The target is an HTH iclR-type domain-containing protein from Candidatus Woesearchaeota: MVKKEMLSKLIDEKKASILRIILNSKDEMYLKEIAEKSHVPITSTFRILQELVEIDILTKREWKTSKVYGCKDTEKTAFLRDLFHEECDGVTEFINAINDVTGIQHAILHGSRKKGKANILLIGDSIDVDPIENACKQLREKGFELSYLTLTKQQYEQMSTMGLYSGEKVILK

The starting design is a 77-residue minibinder: MRLLQRAFFDGEVSNPGFRRAMQTLVRLLAGEISPETAREEMLRYLDQAEEEARAEGKDVSVIRELRREVEEYFASQ

Backbone model:
């Protein structure tokens, strides 16, 4: 089996950077946006986008007097999306987003990491759930389904005694 | 109530309404709220979970089954 990393290296770094940005976007993007997010100079970005339009990877159209670029739904784009797709490590992103949340003493991943979803137990007292809900919403918008429960230490111990968390557990913090 | 716990930890349902229903269950099992309050909250939150799943185009049959389990549990108390 040919590794995705090997195939990605056959494409120059500038093209790869641009493809990662636009193939993973749900919305059409302006040239300037693509250049900024890919960290590729705007003249190179323009040339690369034109190449990708010419081979039917991308579409180009007018929107509010500017040019916007989007992906065609073809076998080519499906292959490229799979090739350049990096799995979102939503668990790591979640932990980073809640690092400063008041009241969290421990975070436990229940079960193995699965593609696109996770279950996390947040143990602590008086946990501020608003930033946690925001983090979950942002991950859901990216297609990552993260579930969590907040538990006091007493609640966690009671539920554990009843066998309710019998799966694999990984301490995250 | 074991069906709800399994659905949560197996990832069958993960929307905010279902999470809130699970939070209510935890409080009930810890003796922190009355069965009457728990029933009212859990059914309300499962209705929210169903709306959220429907809005996402997901199968609601699991949530409806879980709602039935909750109703039966509290009817037997």
């Amino acid at each position: 089996m040919v590794k995705k990393e090997m195939l990605s290296k056959l494409i120059d770094e500038k093209k790869a950077s641009i493809l990662r940005i636009i193939l993973n976007s749900k919305d059409e993007m302006y040239l300037k946006e693509i250049a900024e997010k890919s960290h590729v100079p705007i003249t190179s970005t323009f040339r690369i986008l034109q190449e990708l339009v010419e081979i039917d990877i991308l579409t180009k159209r007018e929107w509010k007097t500017s040019k916007v670029y989007g992906c065609k739904d073809t076998e080519k784009t499906a292959f490229l999306r799979d090739l350049f797709h990096e799995e979102c490590d939503g668990v790591t992103e979640f932990i980073n987003a809640i690092n400063d949340v008041t009241g969290i003493q421990h975070a436990i991943l229940h079960g193995s990491r699965k593609k696109g979803k996770a279950n996390i137990l947040l143990i602590g007292d008086s946990i501020d759930v608003d930033p946690i809900e925001n983090a979950c919403k942002q991950l859901r918008e990216k297609g990552f389904e993260l579930s969590y429960l907040t538990l006091t230490k007493q609640q966690y111990e009671q539920m554990s005694t009843m066998g309710l968390y019998s799966g694999e557990k990984v301490i995250l913090k | 109530m074991r069906l709800l716990q399994r659905a949560f930890f197996d990832g069958e349902v993960s929307n905010p309404g279902f999470r809130r229903a699970m939070q209510t269950l935890v409080r009930l099992l810890a003796g922190e709220i009355s069965p009457e309050t728990a029933r009212e909250e859990m059914l309300r939150y499962l209705d929210q979970a169903e709306e959220e799943a429907r809005a996402e185009g997901k199968d609601v049959s699991v949530i409806r089954e879980l709602r039935r389990e909750v109703e039966e549990y509290f009817a037997s108390q």

The site on the target centres on strands carrying Asn119, Tyr148, Leu149 and Thr150. It extends to a charged patch (Glu133, Arg140, Glu145) and to a helix and loop bearing Gln155, Gln158, Met159 and Leu164. All structures and binding effects here are computed, not measured. Substitutions are always in the binder, and each mutant is compared with the current lead, the best design so far.

## Mutant 1

What does Gln5→Met/Ala30→Phe do to the starting design?

Gln5, in helix 1, rests against target Leu164, while Ala30, in helix 2, only grazes target Gln155 and Gln158. Predicted affinity rises sharply, and this mutant becomes the current lead. Met5 keeps the old contact and adds target Met159, while Phe30 lies against both glutamines and that same methionine. More buried nonpolar surface probably helps, though neither substitution can be credited alone.

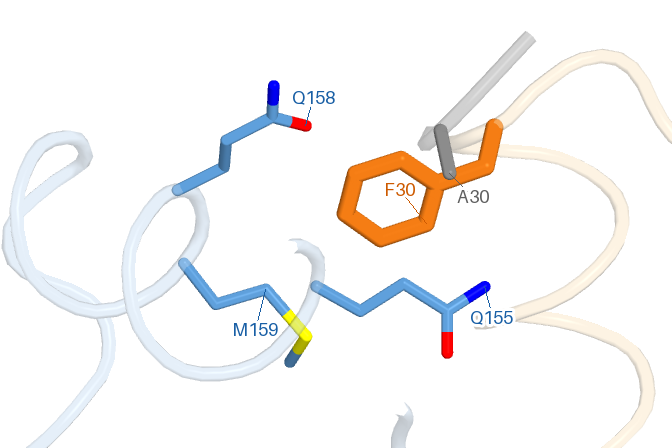
Ala30→Phe beside target Gln155, Gln158 and Met159, with the old side chain gray, the new one orange and target residues blue. Throughout, dashed lines are the polar contacts of just the one model drawn; only those that persist from model to model count as bonds in the text.

## Mutant 2

How does Leu25→Val/Leu29→Lys fare?

Neither helix 2 leucine touches the target consistently in the current lead. Predicted affinity falls steeply. Lys29 reaches target Met162 and Leu164, but a charge may suit these nonpolar neighbours poorly. Val25 makes no steady contact and may weaken the helix.

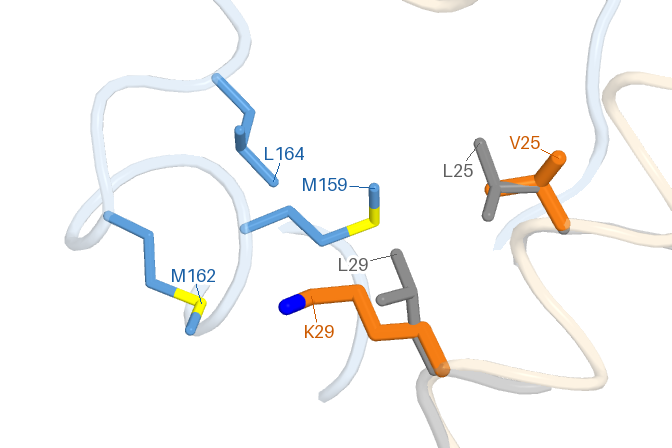
Leu25→Val/Leu29→Lys with target Met159, Met162 and Leu164.

## Mutant 3

What follows from Arg2→Tyr/Gly11→Tyr?

Arg2, in helix 1, hydrogen-bonds to the backbone of target Met162 and Gly163 and touches Leu164. The backbone of the binder's loop residue Gly11 bonds to target Lys117. The result is a large fall in predicted affinity. Tyr2 keeps only the leucine contact and Tyr11 has no steady partner, so the lost hydrogen bonds may contribute.

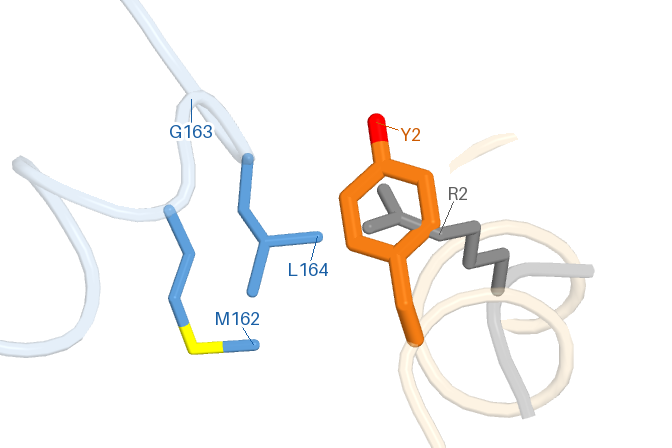
Arg2→Tyr near target Met162, Gly163 and Leu164, with the old binder overlaid on the new pose.

## Mutant 4

What happens with Val26→Phe/Phe30→Asp in helix 2?

Val26 sits against target Leu151, and Phe30 covers target Gln155, Gln158 and Met159. Predicted affinity falls sharply, and the binder cannot be placed reliably. Phenylalanine may crowd the valine's space, while aspartate would put a charge where a ring was buried.

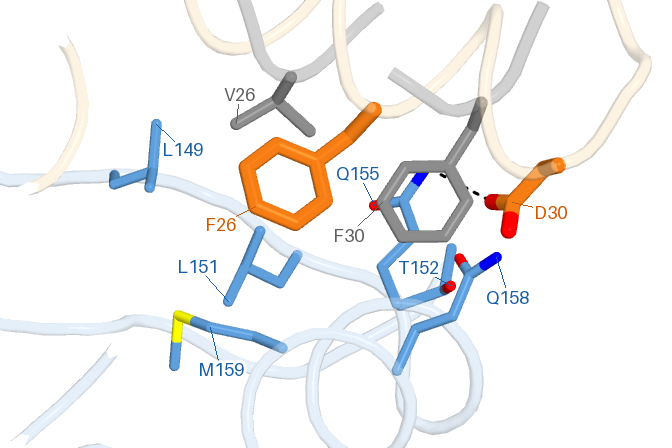
Val26→Phe/Phe30→Asp with target Leu149, Leu151, Gln155 and Met159.

## Mutant 5

Where does Pro16→Val/Arg19→Lys leave the design?

In helix 2, Pro16 just brushes target Arg140, while Arg19 forms a salt bridge with target Glu133 and leans on Tyr148. Predicted affinity falls a long way, with no dependable model of the complex. Lysine keeps the charge but may lack arginine's reach and flat tip, and losing proline could alter the start of the helix.

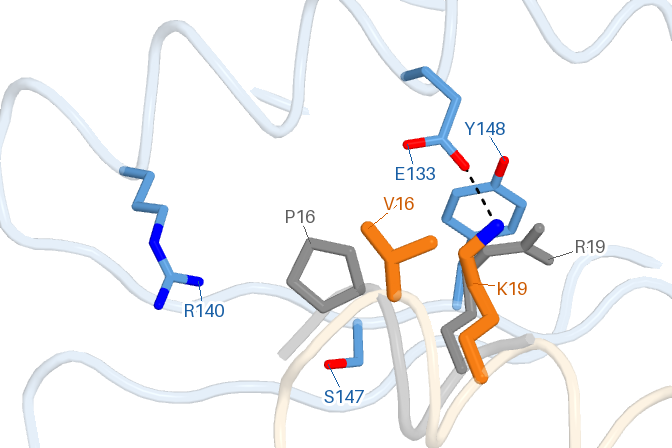
Pro16→Val/Arg19→Lys with target Glu133, Arg140 and Tyr148.

## Mutant 6

What is the effect of Ser14→Ala/Gln23→Asn?

The binder's loop residue Ser14 hydrogen-bonds to target Asn119 and, through its backbone, to Arg140. Gln23, in helix 2, touches target Leu149 and bonds to both the backbone and side chain of Thr150. Predicted affinity falls heavily, and the binding arrangement becomes uncertain. Alanine has no hydroxyl and asparagine is one carbon shorter, so hydrogen bonds are plausibly lost.

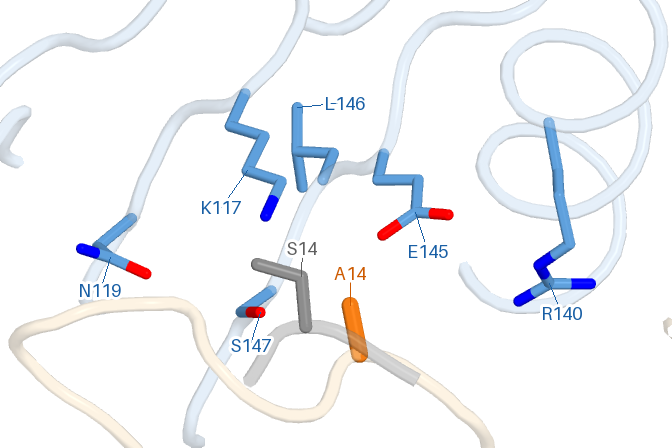
Ser14→Ala with target Asn119, Arg140 and Glu145.

## Mutant 7

And Ser14→Asp/Arg19→Asn?

Besides making its hydrogen bonds, Ser14 touches target Glu145, while Arg19 pairs with target Glu133. There is a steep fall in predicted affinity, and no trustworthy pose emerges. Asp14 might repel the nearby glutamate, and neutral Asn19 cannot form a salt bridge.

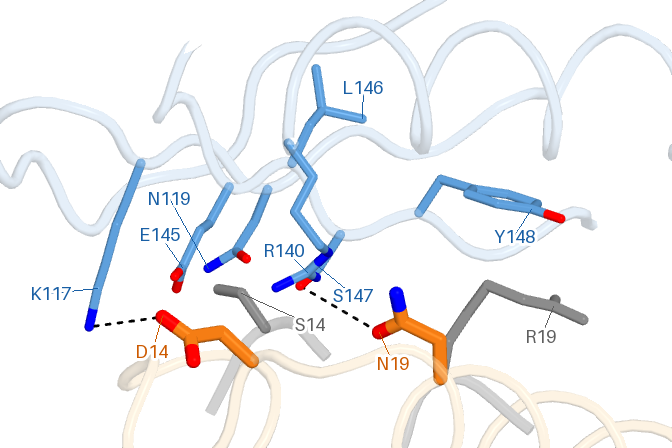
Ser14→Asp/Arg19→Asn with target Asn119, Arg140, Glu145 and Tyr148.

## Mutant 8

How does the design respond to Phe30→Arg/Glu56→Arg?

Phe30 lies on the target helix around Met159, and Glu56, in binder helix 3, forms a salt bridge with target Arg140. Predicted affinity falls greatly, leaving the binder's position in doubt. Arg56 would turn an attraction into a repulsion, and Arg30 probably replaces the ring's packing poorly.

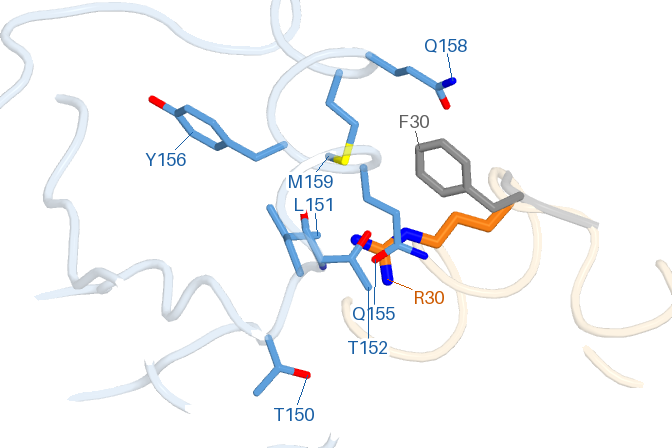
Phe30→Arg overlaid on the earlier design's pose, near target Gln155, Gln158 and Met159.

## Mutant 9

What comes of Phe8→Ser/Phe9→Leu in helix 1?

Phe8 nestles against target Asn119, Tyr148 and Leu149, and Phe9 against target His110, Leu121 and Tyr165. Predicted affinity falls sharply. The model is too uncertain to show new contacts, but two smaller side chains would probably leave this surface underfilled.

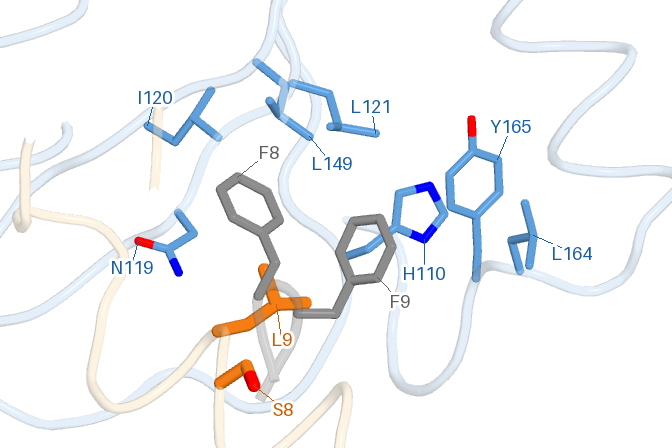
Phe8→Ser/Phe9→Leu overlaid on the earlier design's pose, near target His110, Asn119, Leu149 and Tyr165.

## Mutant 10

What about Phe8→Leu/Phe30→Trp?

Phe8 covers the target's strands and Phe30 its helix. Predicted affinity falls far, again without a reliable pose. Both replacements are hydrophobic, which suggests that shape also matters at one or both positions.

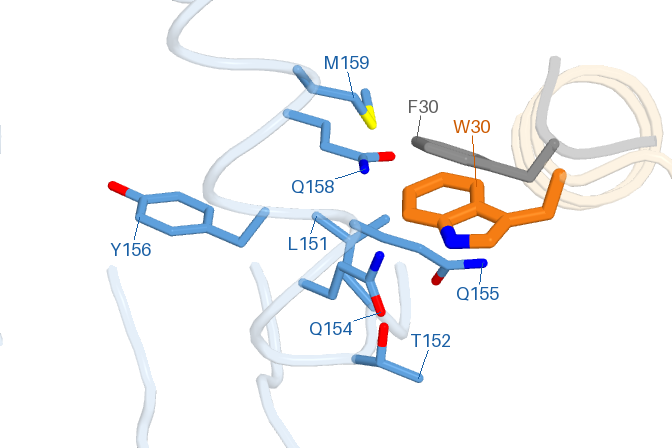
Phe30→Trp overlaid on the earlier design's pose, near target Gln155, Gln158 and Met159.

## Mutant 11

How does Arg2→Leu/Phe30→Val compare?

Arg2 holds the target loop from Met162 to Leu164, and Phe30 spans target Gln155, Gln158 and Met159. Predicted affinity falls. Leu2 has no steady contact, and Val30 keeps the glutamines but misses the methionine, probably because it is too short. Either loss could contribute.

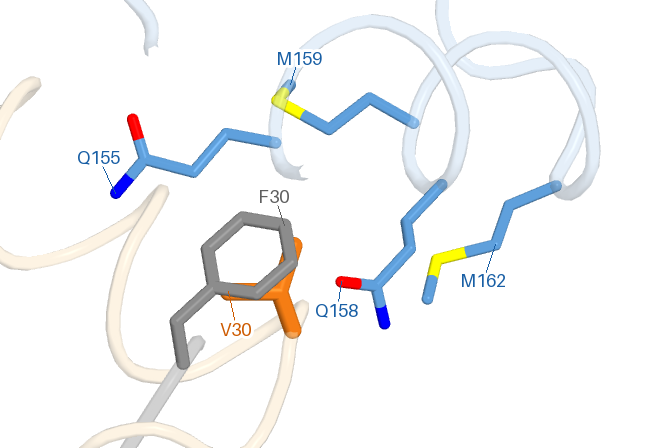
Phe30→Val with target Gln155, Gln158, Met159 and Met162.

## Mutant 12

What does Val13→Ile/Arg19→Asn bring?

The backbone of Val13, in the binder's loop, bonds to target Asn119, and Arg19 engages target Glu133 and Tyr148. The outcome is a fall in predicted affinity. Ile13 loses the backbone bond, while Asn19 touches target Ser147 and Tyr148 without a salt bridge. The new packing apparently does not make up for the lost polar links.

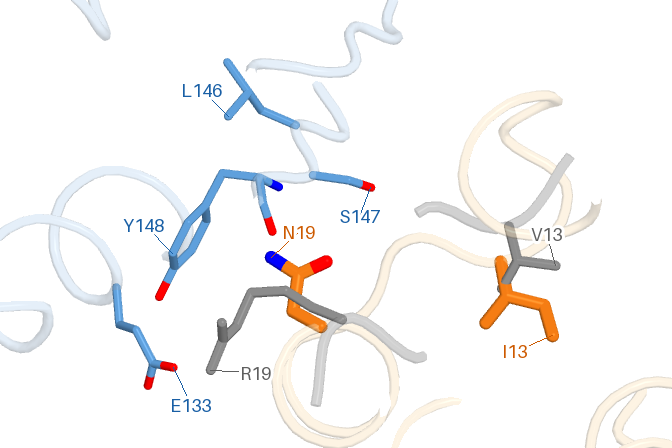
Val13→Ile/Arg19→Asn with target Glu133, Ser147 and Tyr148.

## Mutant 13

What happens with Leu66→Ala/Val70→Ala?

Both residues lie in helix 4 and have no steady contact with the target. Predicted affinity rises, making this mutant the current lead. The alanines also stay off the interface, yet binder Phe9 gains a backbone hydrogen bond to target His110 and contacts with Leu149 and Met159, while binder Arg2 releases the target loop. Smaller side chains may let the helices settle differently, but direct contacts do not explain the gain.

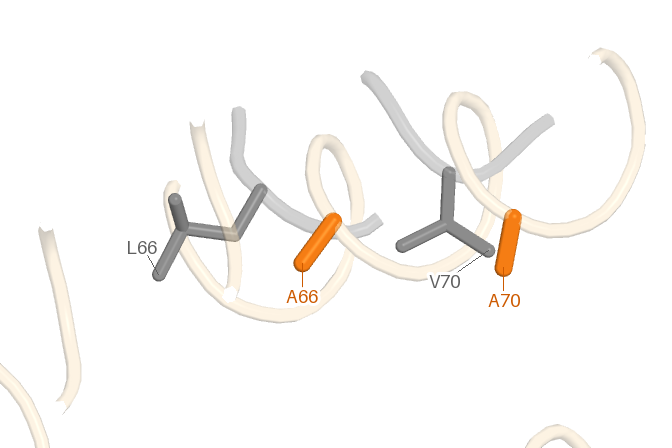
Leu66→Ala/Val70→Ala, with no target residue near enough to draw.

## Mutant 14

How does Phe8→Ile/Arg19→Ile fare?

Phe8 now rests on target Asn119 and Leu149, and Arg19 still meets target Glu133 and Tyr148. Predicted affinity falls steeply. Ile8 only skims target His110 and Leu149, and Ile19 keeps the tyrosine contact but no salt bridge. Lost packing and lost charge are both plausible causes.

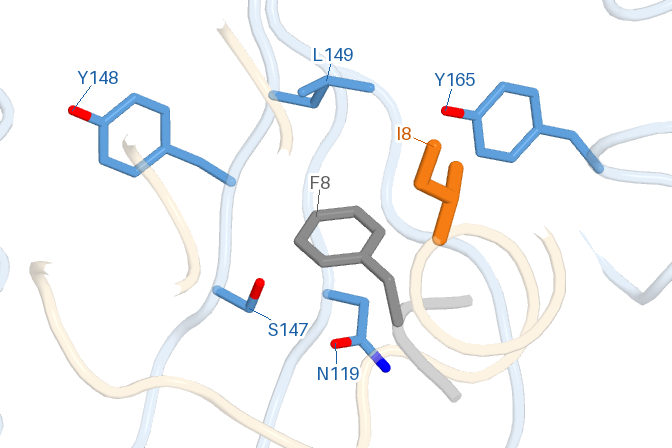
Phe8→Ile with target Asn119, Tyr148, Leu149 and Tyr165.

## Mutant 15

What results from Phe8→Gln/Asn15→Thr?

Phe8 touches target Leu149 and Asn119, bonding to the latter through its backbone, while binder loop residue Asn15 scarcely reaches target Arg140. Predicted affinity falls by a wide margin. Gln8 keeps that bond and adds one to the backbone of target Tyr148, but loses the ring's packing; Thr15 has no steady partner. An extra hydrogen bond seems a poor trade for the ring, though Thr15 may also disturb the loop.

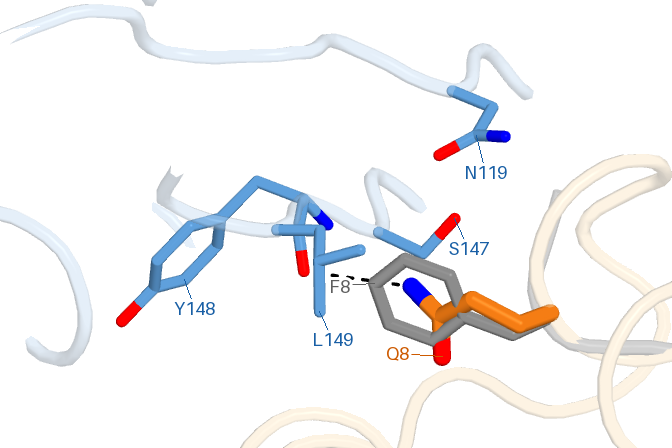
Phe8→Gln near target Asn119, Tyr148 and Leu149, with the old binder overlaid on the new pose.

## The design and its target

Which design comes out best?

Mutant 13, carrying Gln5→Met/Ala30→Phe/Leu66→Ala/Val70→Ala, has a predicted affinity far above the start and a confidently modelled interface: MRLLMRAFFDGEVSNPGFRRAMQTLVRLLFGEISPETAREEMLRYLDQAEEEARAEGKDVSVIREARREAEEYFASQ

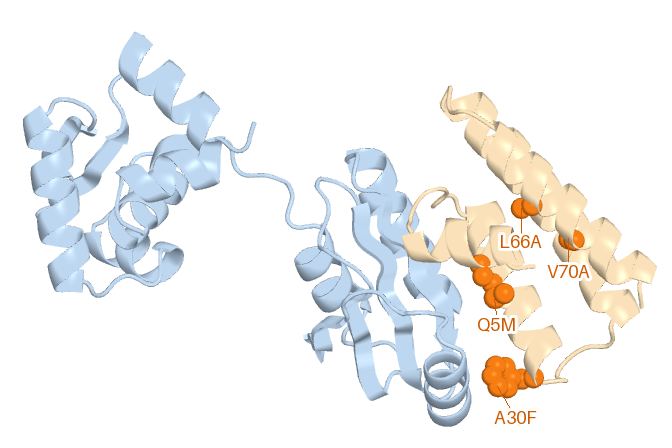
The final complex, with the target pale blue, the binder pale orange and side chains that differ from the start as orange spheres.

What does this target want from a binder?

The predictions favor a closely fitted nonpolar face: binder Phe8 and Phe9 over the target's strands, a compact Val26 against target Leu151, Phe30 reaching target Met159, and Met5 beside target Leu164. Around it they favor matched polar partners: Arg19 for target Glu133, Gln23 for target Thr150, Glu56 for target Arg140, and a hydrogen-bonding binder loop with Gly11 and Ser14. Away from the interface, they prefer the pair of alanines at binder positions 66 and 70.

They disfavor mutants that replace the interface phenylalanines, put charge beside nonpolar patches, shorten Arg19 or Gln23, or reverse the charge of Glu56. Because every mutant changes two residues, these preferences for single positions remain inferences.